# A minibinder against an actinomycete serine/threonine protein phosphatase

The starting design was a 66-residue minibinder that laid its first two helices against a serine/threonine protein phosphatase from Actinomycetes.

Target sequence: MSAPPPEGLPDPEDVFDHLRREDGEHVGYIEMSADGRFIPYDRLWVRRSEAMELDEAEAVLDAIGLRLLAEDWLLEEDDLQTGEASWTRVRIREIHRDRVIVARAMEDLSATNIAKSVDLIGAIELPLPTTRLRSAS

Starting binder sequence: SYEQYLRFLEKRARLAMEKGTERSKSRFETMYQLALEELEKEDIDPEVRREAIEEANRMRREVFGQ

The two are predicted to dock like this:
Amino acid sequence: MSAPPPEGLPDPEDVFDHLRREDGEHVGYIEMSADGRFIPYDRLWVRRSEAMELDEAEAVLDAIGLRLLAEDWLLEEDDLQTGEASWTRVRIREIHRDRVIVARAMEDLSATNIAKSVDLIGAIELPLPTTRLRSAS
Amino acid sequence: SYEQYLRFLEKRARLAMEKGTERSKSRFETMYQLALEELEKEDIDPEVRREAIEEANRMRREVFGQ
């Protein structure tokens, strides 16, 4: 019935969605701590700074914006043949409050409609926060 | 800016009125004090500052039923 907050995340009552002023895009979350300071989290729920003033936390998130969707990421996967961890290049397709959907960075197929269809194949859903994604840059 | 503090204060007020818990009211009060501090600190036209303080006080009266 009730869903507790995901592990490692702040109490939802202390968290606000941060919408970037210029375009209204949801670029992250801000937690107000009990001592009246503010902690910025990006859309993947990664803490982006120590506690700070509100204006500073908002600026941190505005600077990050939605670049997460434009970047390549490395997804940790188990190699079935060796059992060792391997890192596969992926792109983020969707970000939700409690999960992210990624898909392999596709090779150039030269067909725009086919590329869109291929992007839907092999999508992997990860709960947030996750340790299985790392920036490729 | 003081406008960002007032925006978040309004969101805290709405939450405190909806939940009615001591925790939500305490968080509102914390945000309220921060907003007042920013209004004192920022170089603001005195008339604008007065109106902003009155708006914050109005929210506080709503949260605490006064």
């Amino acid at each position: 019935m009730s869903a507790p907050p995901p592990e490692g995340l702040p109490d939802p009552e202390d968290v606000f969605d941060h919408l970037r002023r210029e375009d209204g895009e949801h670029v992250g979350y801000i937690e107000m701590s009990a001592d009246g300071r503010f902690i910025p989290y990006d859309r993947l729920w990664v803490r982006r700074s120590e506690a700070m003033e509100l204006d500073e936390a908002e600026a941190v998130l505005d600077a990050i914006g939605l670049r997460l969707l434009a970047e390549d990421w490395l997804l940790e996967e188990d190699d079935l043949q060796t059992g060792e961890a391997s890192w596969t290049r992926v792109r983020i397709r969707e970000i939700h409050r409690d999960r992210v959907i990624v898909a392999r960075a596709m090779e150039d197929l030269s067909a725009t409609n086919i590329a869109k269809s291929v992007d839907l194949i092999g999508a992997i859903e990860l709960p947030l926060p996750t340790t299985r994604l790392r920036s490729a840059s | 800016s003081y406008e960002q503090y007032l925006r978040f204060l309004e969101k805290r007020a709405r939450l405190a009125m909806e939940k009615g818990t001591e925790r939500s009211k305490s968080r509102f009060e914390t945000m309220y004090q921060l907003a007042l501090e920013e209004l004192e600190k920022e170089d603001i036209d005195p008339e604008v500052r007065r109106e902003a303080i009155e708006e914050a006080n109005r929210m506080r009266r709503e949260v605490f039923g006064q």

The binder's F8, M31 and L34 covered a nonpolar patch formed by the target's F16, M32, F38 and L54. Acidic residues bordered that patch: the binder's R23 and R27 reached toward target D11, E13 and D14 on one side, while its N-terminal residues hydrogen-bonded to target E53, D55 and E58 on the other.

All structures and binding outcomes here were predicted, with no affinity measurements behind them. Each step made substitutions in the incumbent, the best design up to that point.

## Helix 2 and the N-terminus

Step 1 made L34E, and predicted affinity was lower. The leucine had rested against target G36 and F38, and the variant could not be placed reliably. A carboxylate probably paid too much to shed its water beside an aromatic ring.

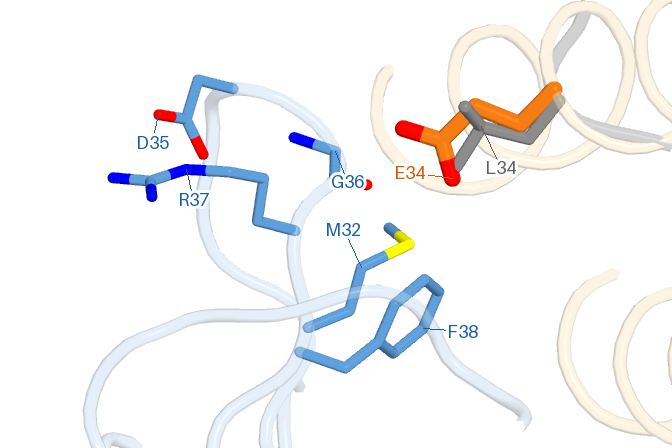
L34E overlaid on the earlier pose near target G36 and F38, with the old side chain gray, the new one orange and target residues blue. The close-ups each come from a single predicted structure, whose polar contacts are dashed; only those that persist from model to model count as bonds in the text.

Step 2 combined Q4F with L34E and underperformed in silico, again without a dependable binding mode. Phenylalanine could not supply the hydrogen bond that Q4 had made to target E58, but L34E was already harmful alone, so the effect of Q4F stayed unclear.

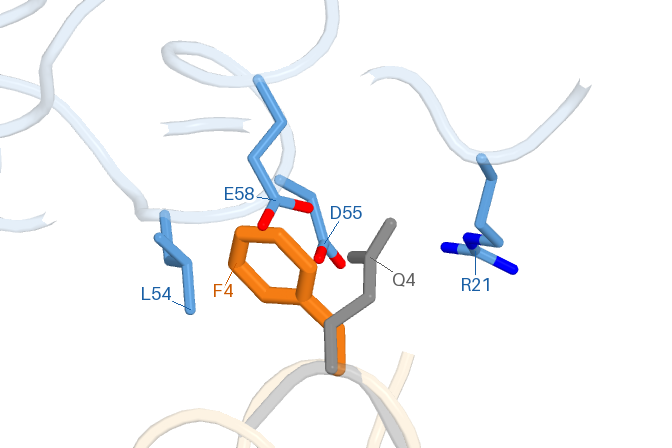
Q4F overlaid on the earlier pose, near target L54, D55 and E58.

With S1E, in step 3, predicted affinity was essentially unchanged. The backbone hydrogen bond to target D55 persisted, and the glutamate added a salt bridge to target R21. Perhaps the nearby acids offset that attraction. The starting design remained the incumbent.

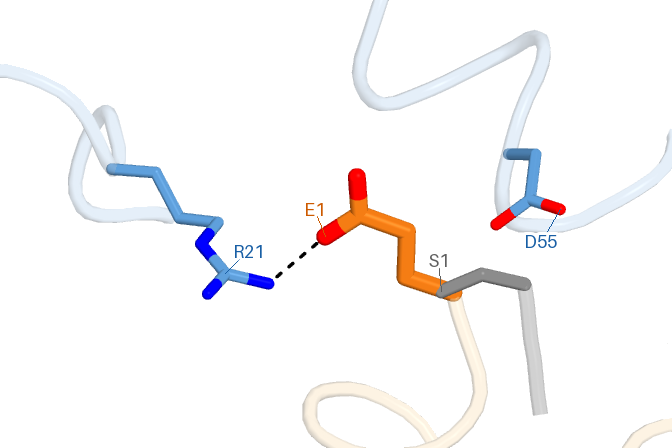
S1E beside target R21 and D55.

## The acidic borders

The pair R7Y and R23Q lowered predicted affinity in step 4. R7 had only grazed target E58, whereas R23 had formed salt bridges with target D11, E13 and D14. The variant's placement was uncertain; losing the charge at that cluster seemed the likelier cause, though the substitutions were not separated.

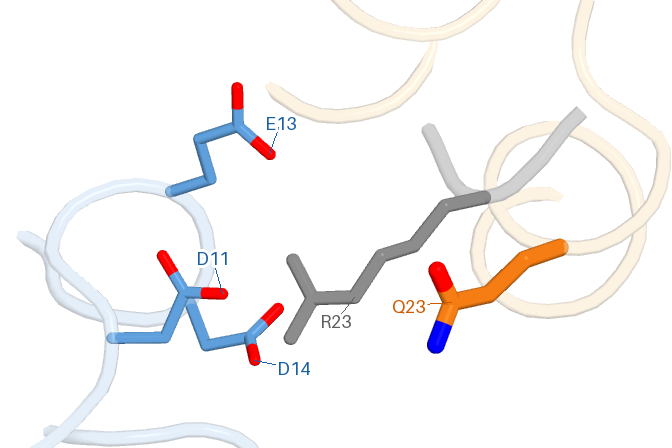
R23Q facing target D11, E13 and D14.

Step 5 tried Q4K with R27Q, which underperformed in silico. Q4 had hydrogen-bonded to target E58, and R27 had paired with target D14 while lying across M32 and A34. No trustworthy complex emerged to show what the replacements did.

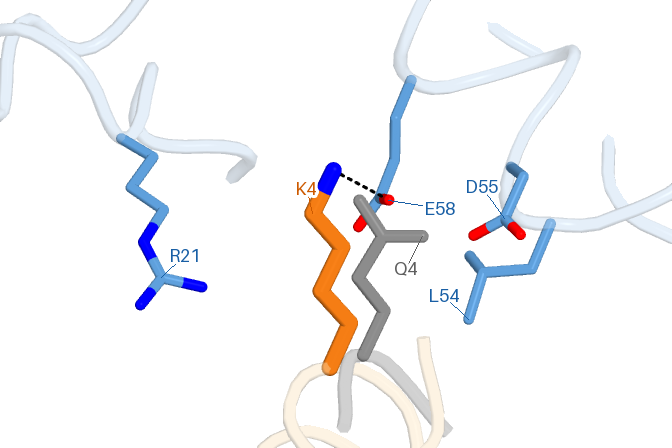
Q4K among target R21, L54, D55 and E58.

In step 6, Y5H with R27Q came out about level with the incumbent and was not kept. Histidine held the contact with target L54 but lost the hydrogen bond to E53, and glutamine gave up the salt bridge to target D14. Both polar contacts therefore looked dispensable, which cast suspicion on Q4K in the previous step.

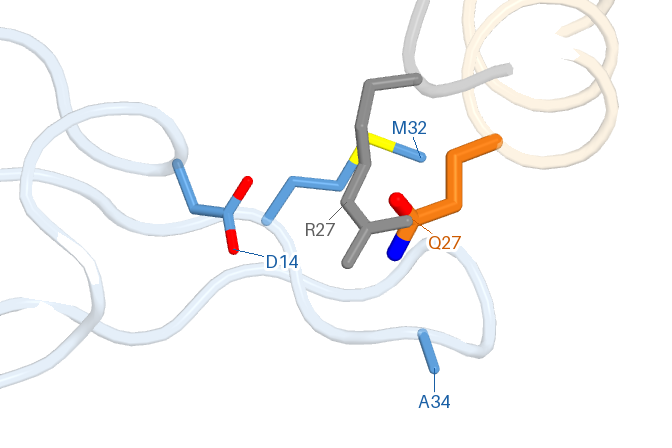
R27Q near target D14, M32 and A34.

## The N-terminal end of helix 1

S1A, in step 7, outperformed the starting design in silico and became the incumbent. The hydrogen bond to target D55 survived, since it came from the backbone, and the binder's R12 gained contact with target M32. A small shift in seating was plausible, but the local contacts did not explain the gain.

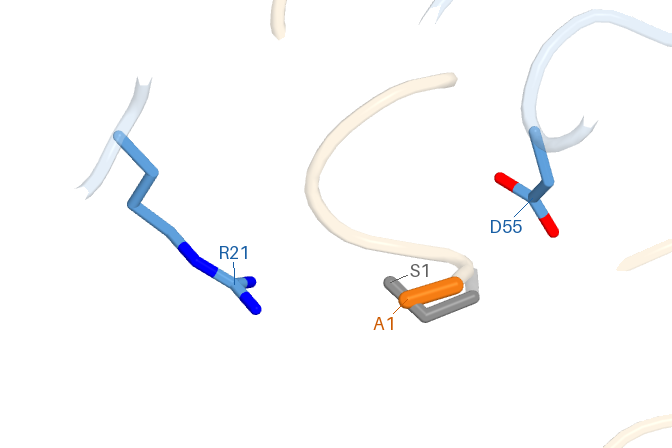
S1A beside target R21 and D55.

Step 8 joined A1S to T30S, and predicted affinity fell sharply, with no well-defined complex. The first substitution reversed the previous gain, and the second removed a methyl group from a side chain touching target M32. The loss was larger than reversal alone would suggest, so T30S probably contributed.

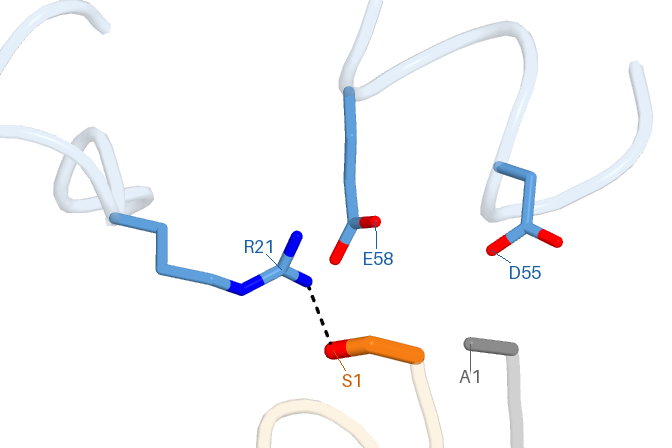
A1S near target R21, D55 and E58.

R7H gave lower predicted affinity in step 9. Neither arginine nor histidine made a persistent contact with the target, so the interface offered no direct explanation. Reduced positive charge or a less stable helix may have mattered.

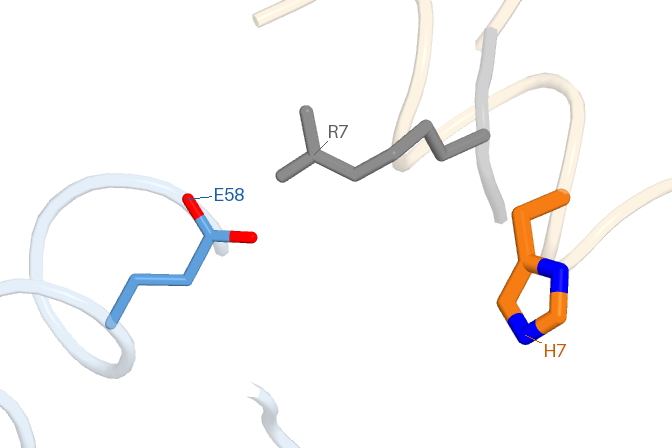
R7H and target E58.

Step 10 introduced Q4Y and R23H, which underperformed by a wide margin in silico and left the binder's position unresolved. Q4 had hydrogen-bonded to target E58, and R23 had bridged target D11, E13 and D14. A shorter, mostly neutral histidine would serve that cluster poorly, although the bulky tyrosine could have shared the blame.

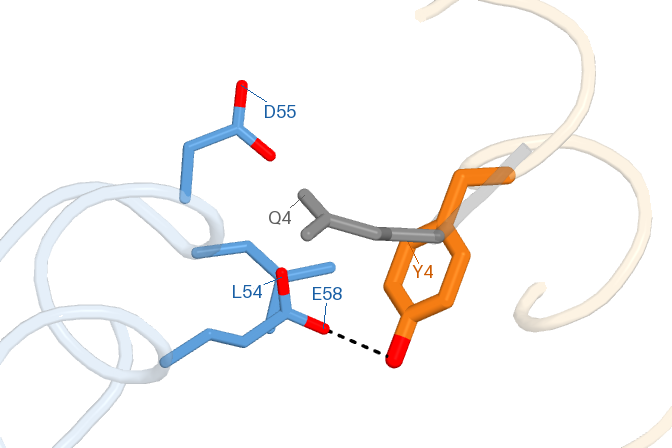
Q4Y near target L54, D55 and E58.

## The central patch and its margins

Step 11 made R12L and E38Q, and predicted affinity was much higher. R12 had hydrogen-bonded to the backbone of target E13 and paired with D14, while also lying against F16 and M32. Leucine kept only the nonpolar contacts, and the binder's F8 now reached target M32 too. E38 had sat close to target D55, acid against acid, whereas the neutral glutamine made no lasting contact.

The gain came even though the binder's K19 and R23 lost their salt bridges to target E13. Better nonpolar burial and relief of repulsion were both reasonable explanations, and neither substitution was tested alone. Both joined A1 in the new incumbent.

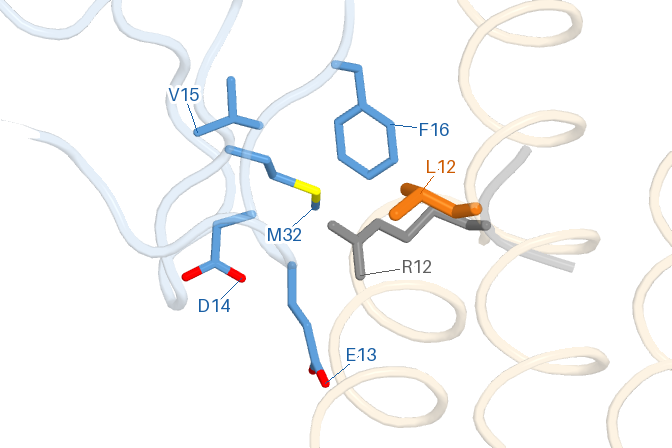
R12L with target E13, D14, F16 and M32.

L34S, in step 12, greatly underperformed that incumbent in silico. Serine lost target F38 and only brushed G36, and the binder's K11 lost a hydrogen bond to the backbone of target D17. Taken with L34E, this suggested that the position needed nonpolar bulk, since even an uncharged polar replacement was costly.

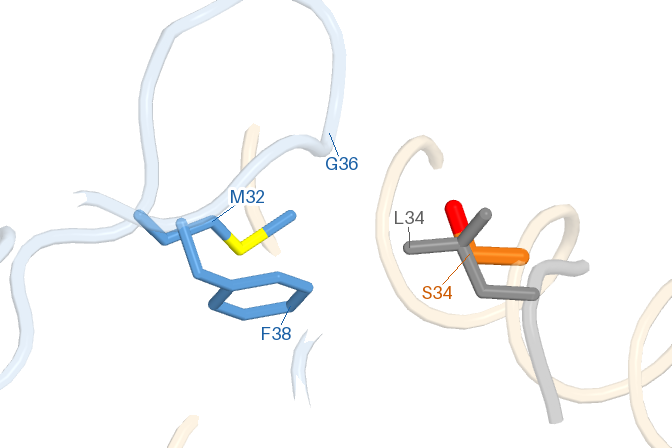
L34S near target M32, G36 and F38.

Step 13 made L15E, with much lower predicted affinity. Leucine had leaned on target E13 and F16, and glutamate hardly engaged either. It likely suffered twice, by uncovering the aromatic ring and by bringing a negative charge up to an acid.

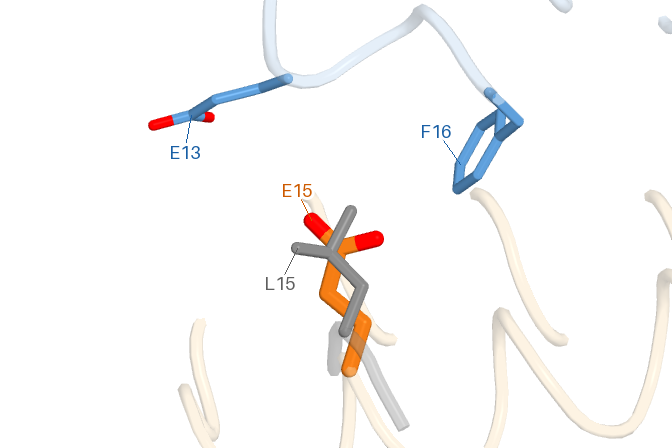
L15E beside target E13 and F16.

For Q4K with K11A, in step 14, predicted affinity dropped steeply. The new lysine formed a salt bridge with target E58, hydrogen-bonded to H18 and touched L54, but the binder's A1 lost its bond to target D55. Alanine gave up K11's hydrogen bond to the target D17 backbone and most of its contact with F16. Those losses apparently outweighed the new contacts, though either substitution could have been responsible.

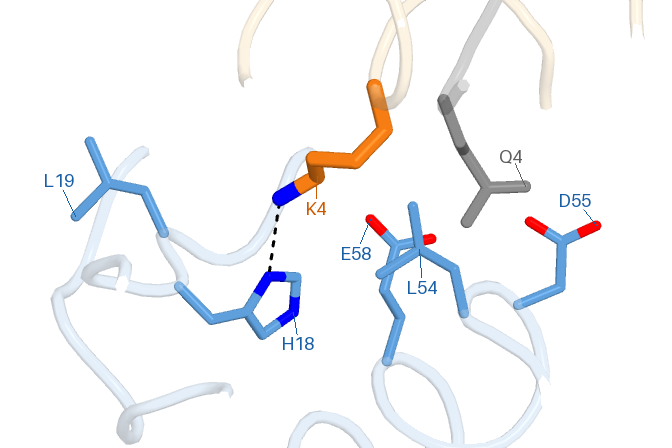
Q4K among target H18, L54, D55 and E58.

Step 15 paired Y5I with M31L and underperformed heavily in silico. Isoleucine scarcely reached target L54, where tyrosine had rested, and leucine kept methionine's contact with target M32 but lost F38. Both replacements were hydrophobic, so reach and shape seemed to matter at one or both sites.

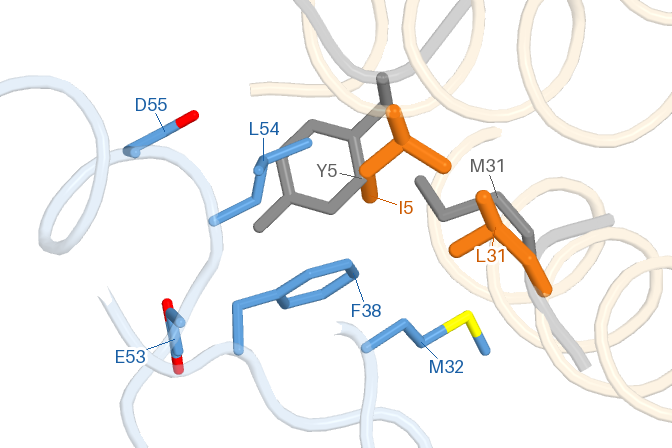
M31L and Y5I with target M32, F38 and L54.

## Along the face of helix 2

R23Q on its own lowered predicted affinity in step 16. Arginine had formed salt bridges with target D11 and D14, and glutamine held on to neither. This isolated a substitution from step 4 and supported the value of a long, positive side chain at the acidic cluster.

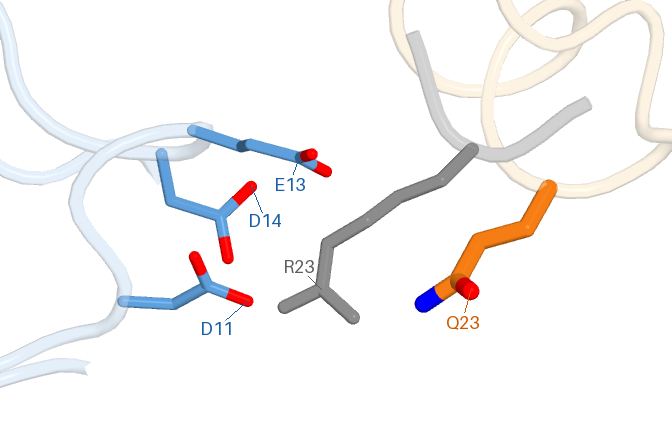
R23Q opposite target D11, E13 and D14.

Step 17 brought in T30K and M31Q, and predicted affinity was far lower. Both original residues had contacted target M32, with M31 also reaching F38, and the variant found no convincing fit. Placing a charge and an amide over this nonpolar surface was probably unfavorable, though their shares were unknown.

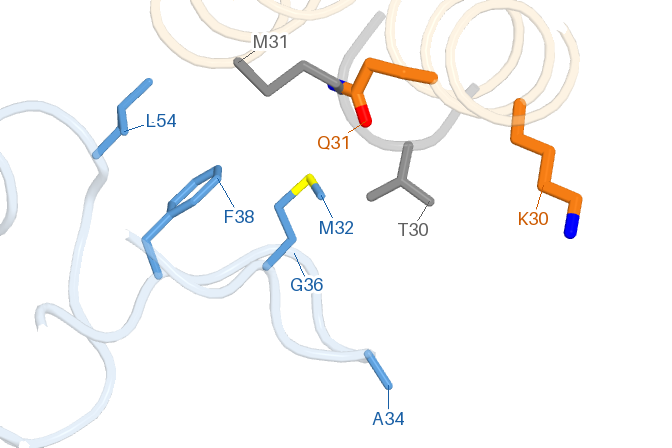
M31Q and T30K near target M32, A34 and F38.

E10Q with R23Y, in step 18, underperformed markedly in silico. Binder position 10 had no stable partner before or after, while tyrosine lost the salt bridges to target D11 and D14 and merely skimmed the latter. Elsewhere, the binder's Q4 lost its hydrogen bond to target E58, and F8 slipped off target M32. Given step 16, R23Y was the more probable cause.

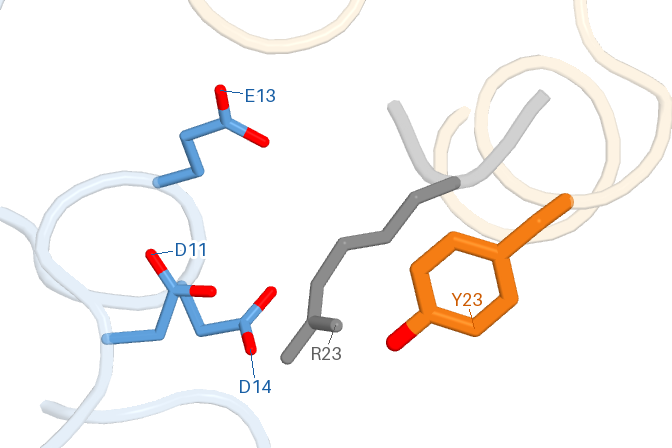
R23Y facing target D11, E13 and D14.

## The interface as a whole

The best design overall came from step 11 and carried S1A, R12L and E38Q. Its predicted affinity was much higher than that of the starting design, and its interface was modelled with confidence.

Final binder sequence: AYEQYLRFLEKLARLAMEKGTERSKSRFETMYQLALEQLEKEDIDPEVRREAIEEANRMRREVFGQ

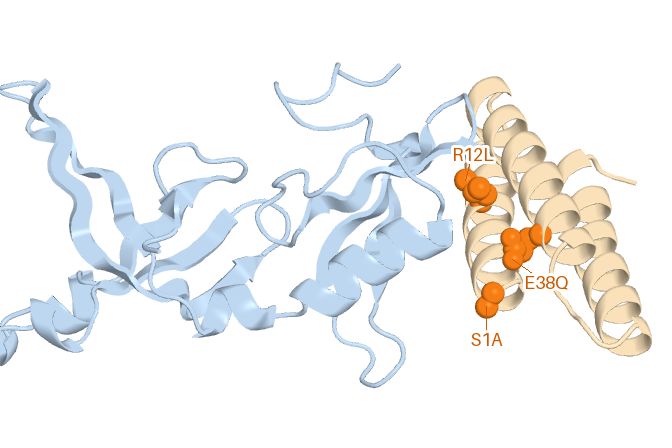
The final complex, with the target pale blue, the binder pale orange and the side chains changed by S1A, R12L and E38Q as orange spheres.

The predictions favored a binder that covered the target's F16, M32, F38 and L54 with well-fitted, largely nonpolar side chains. The binder's F8, never itself substituted, sat in the middle, surrounded by Y5, L12, L15, T30, M31 and L34. At the edges, the favored design kept arginine at position 23 for target D11 and D14, lysine at 11 for target F16 and the D17 backbone, and glutamine at 4 for target E58. It also had a small alanine at 1 and a neutral residue at 38.

The predictions argued against polar or charged replacements over the central patch, against an acid facing target E13, and against removing the charge of the binder's R23. Shortening the side chains that reached the patch also looked costly. Extra salt bridges did not reliably raise predicted affinity, and some could be given up while the nonpolar center stayed covered.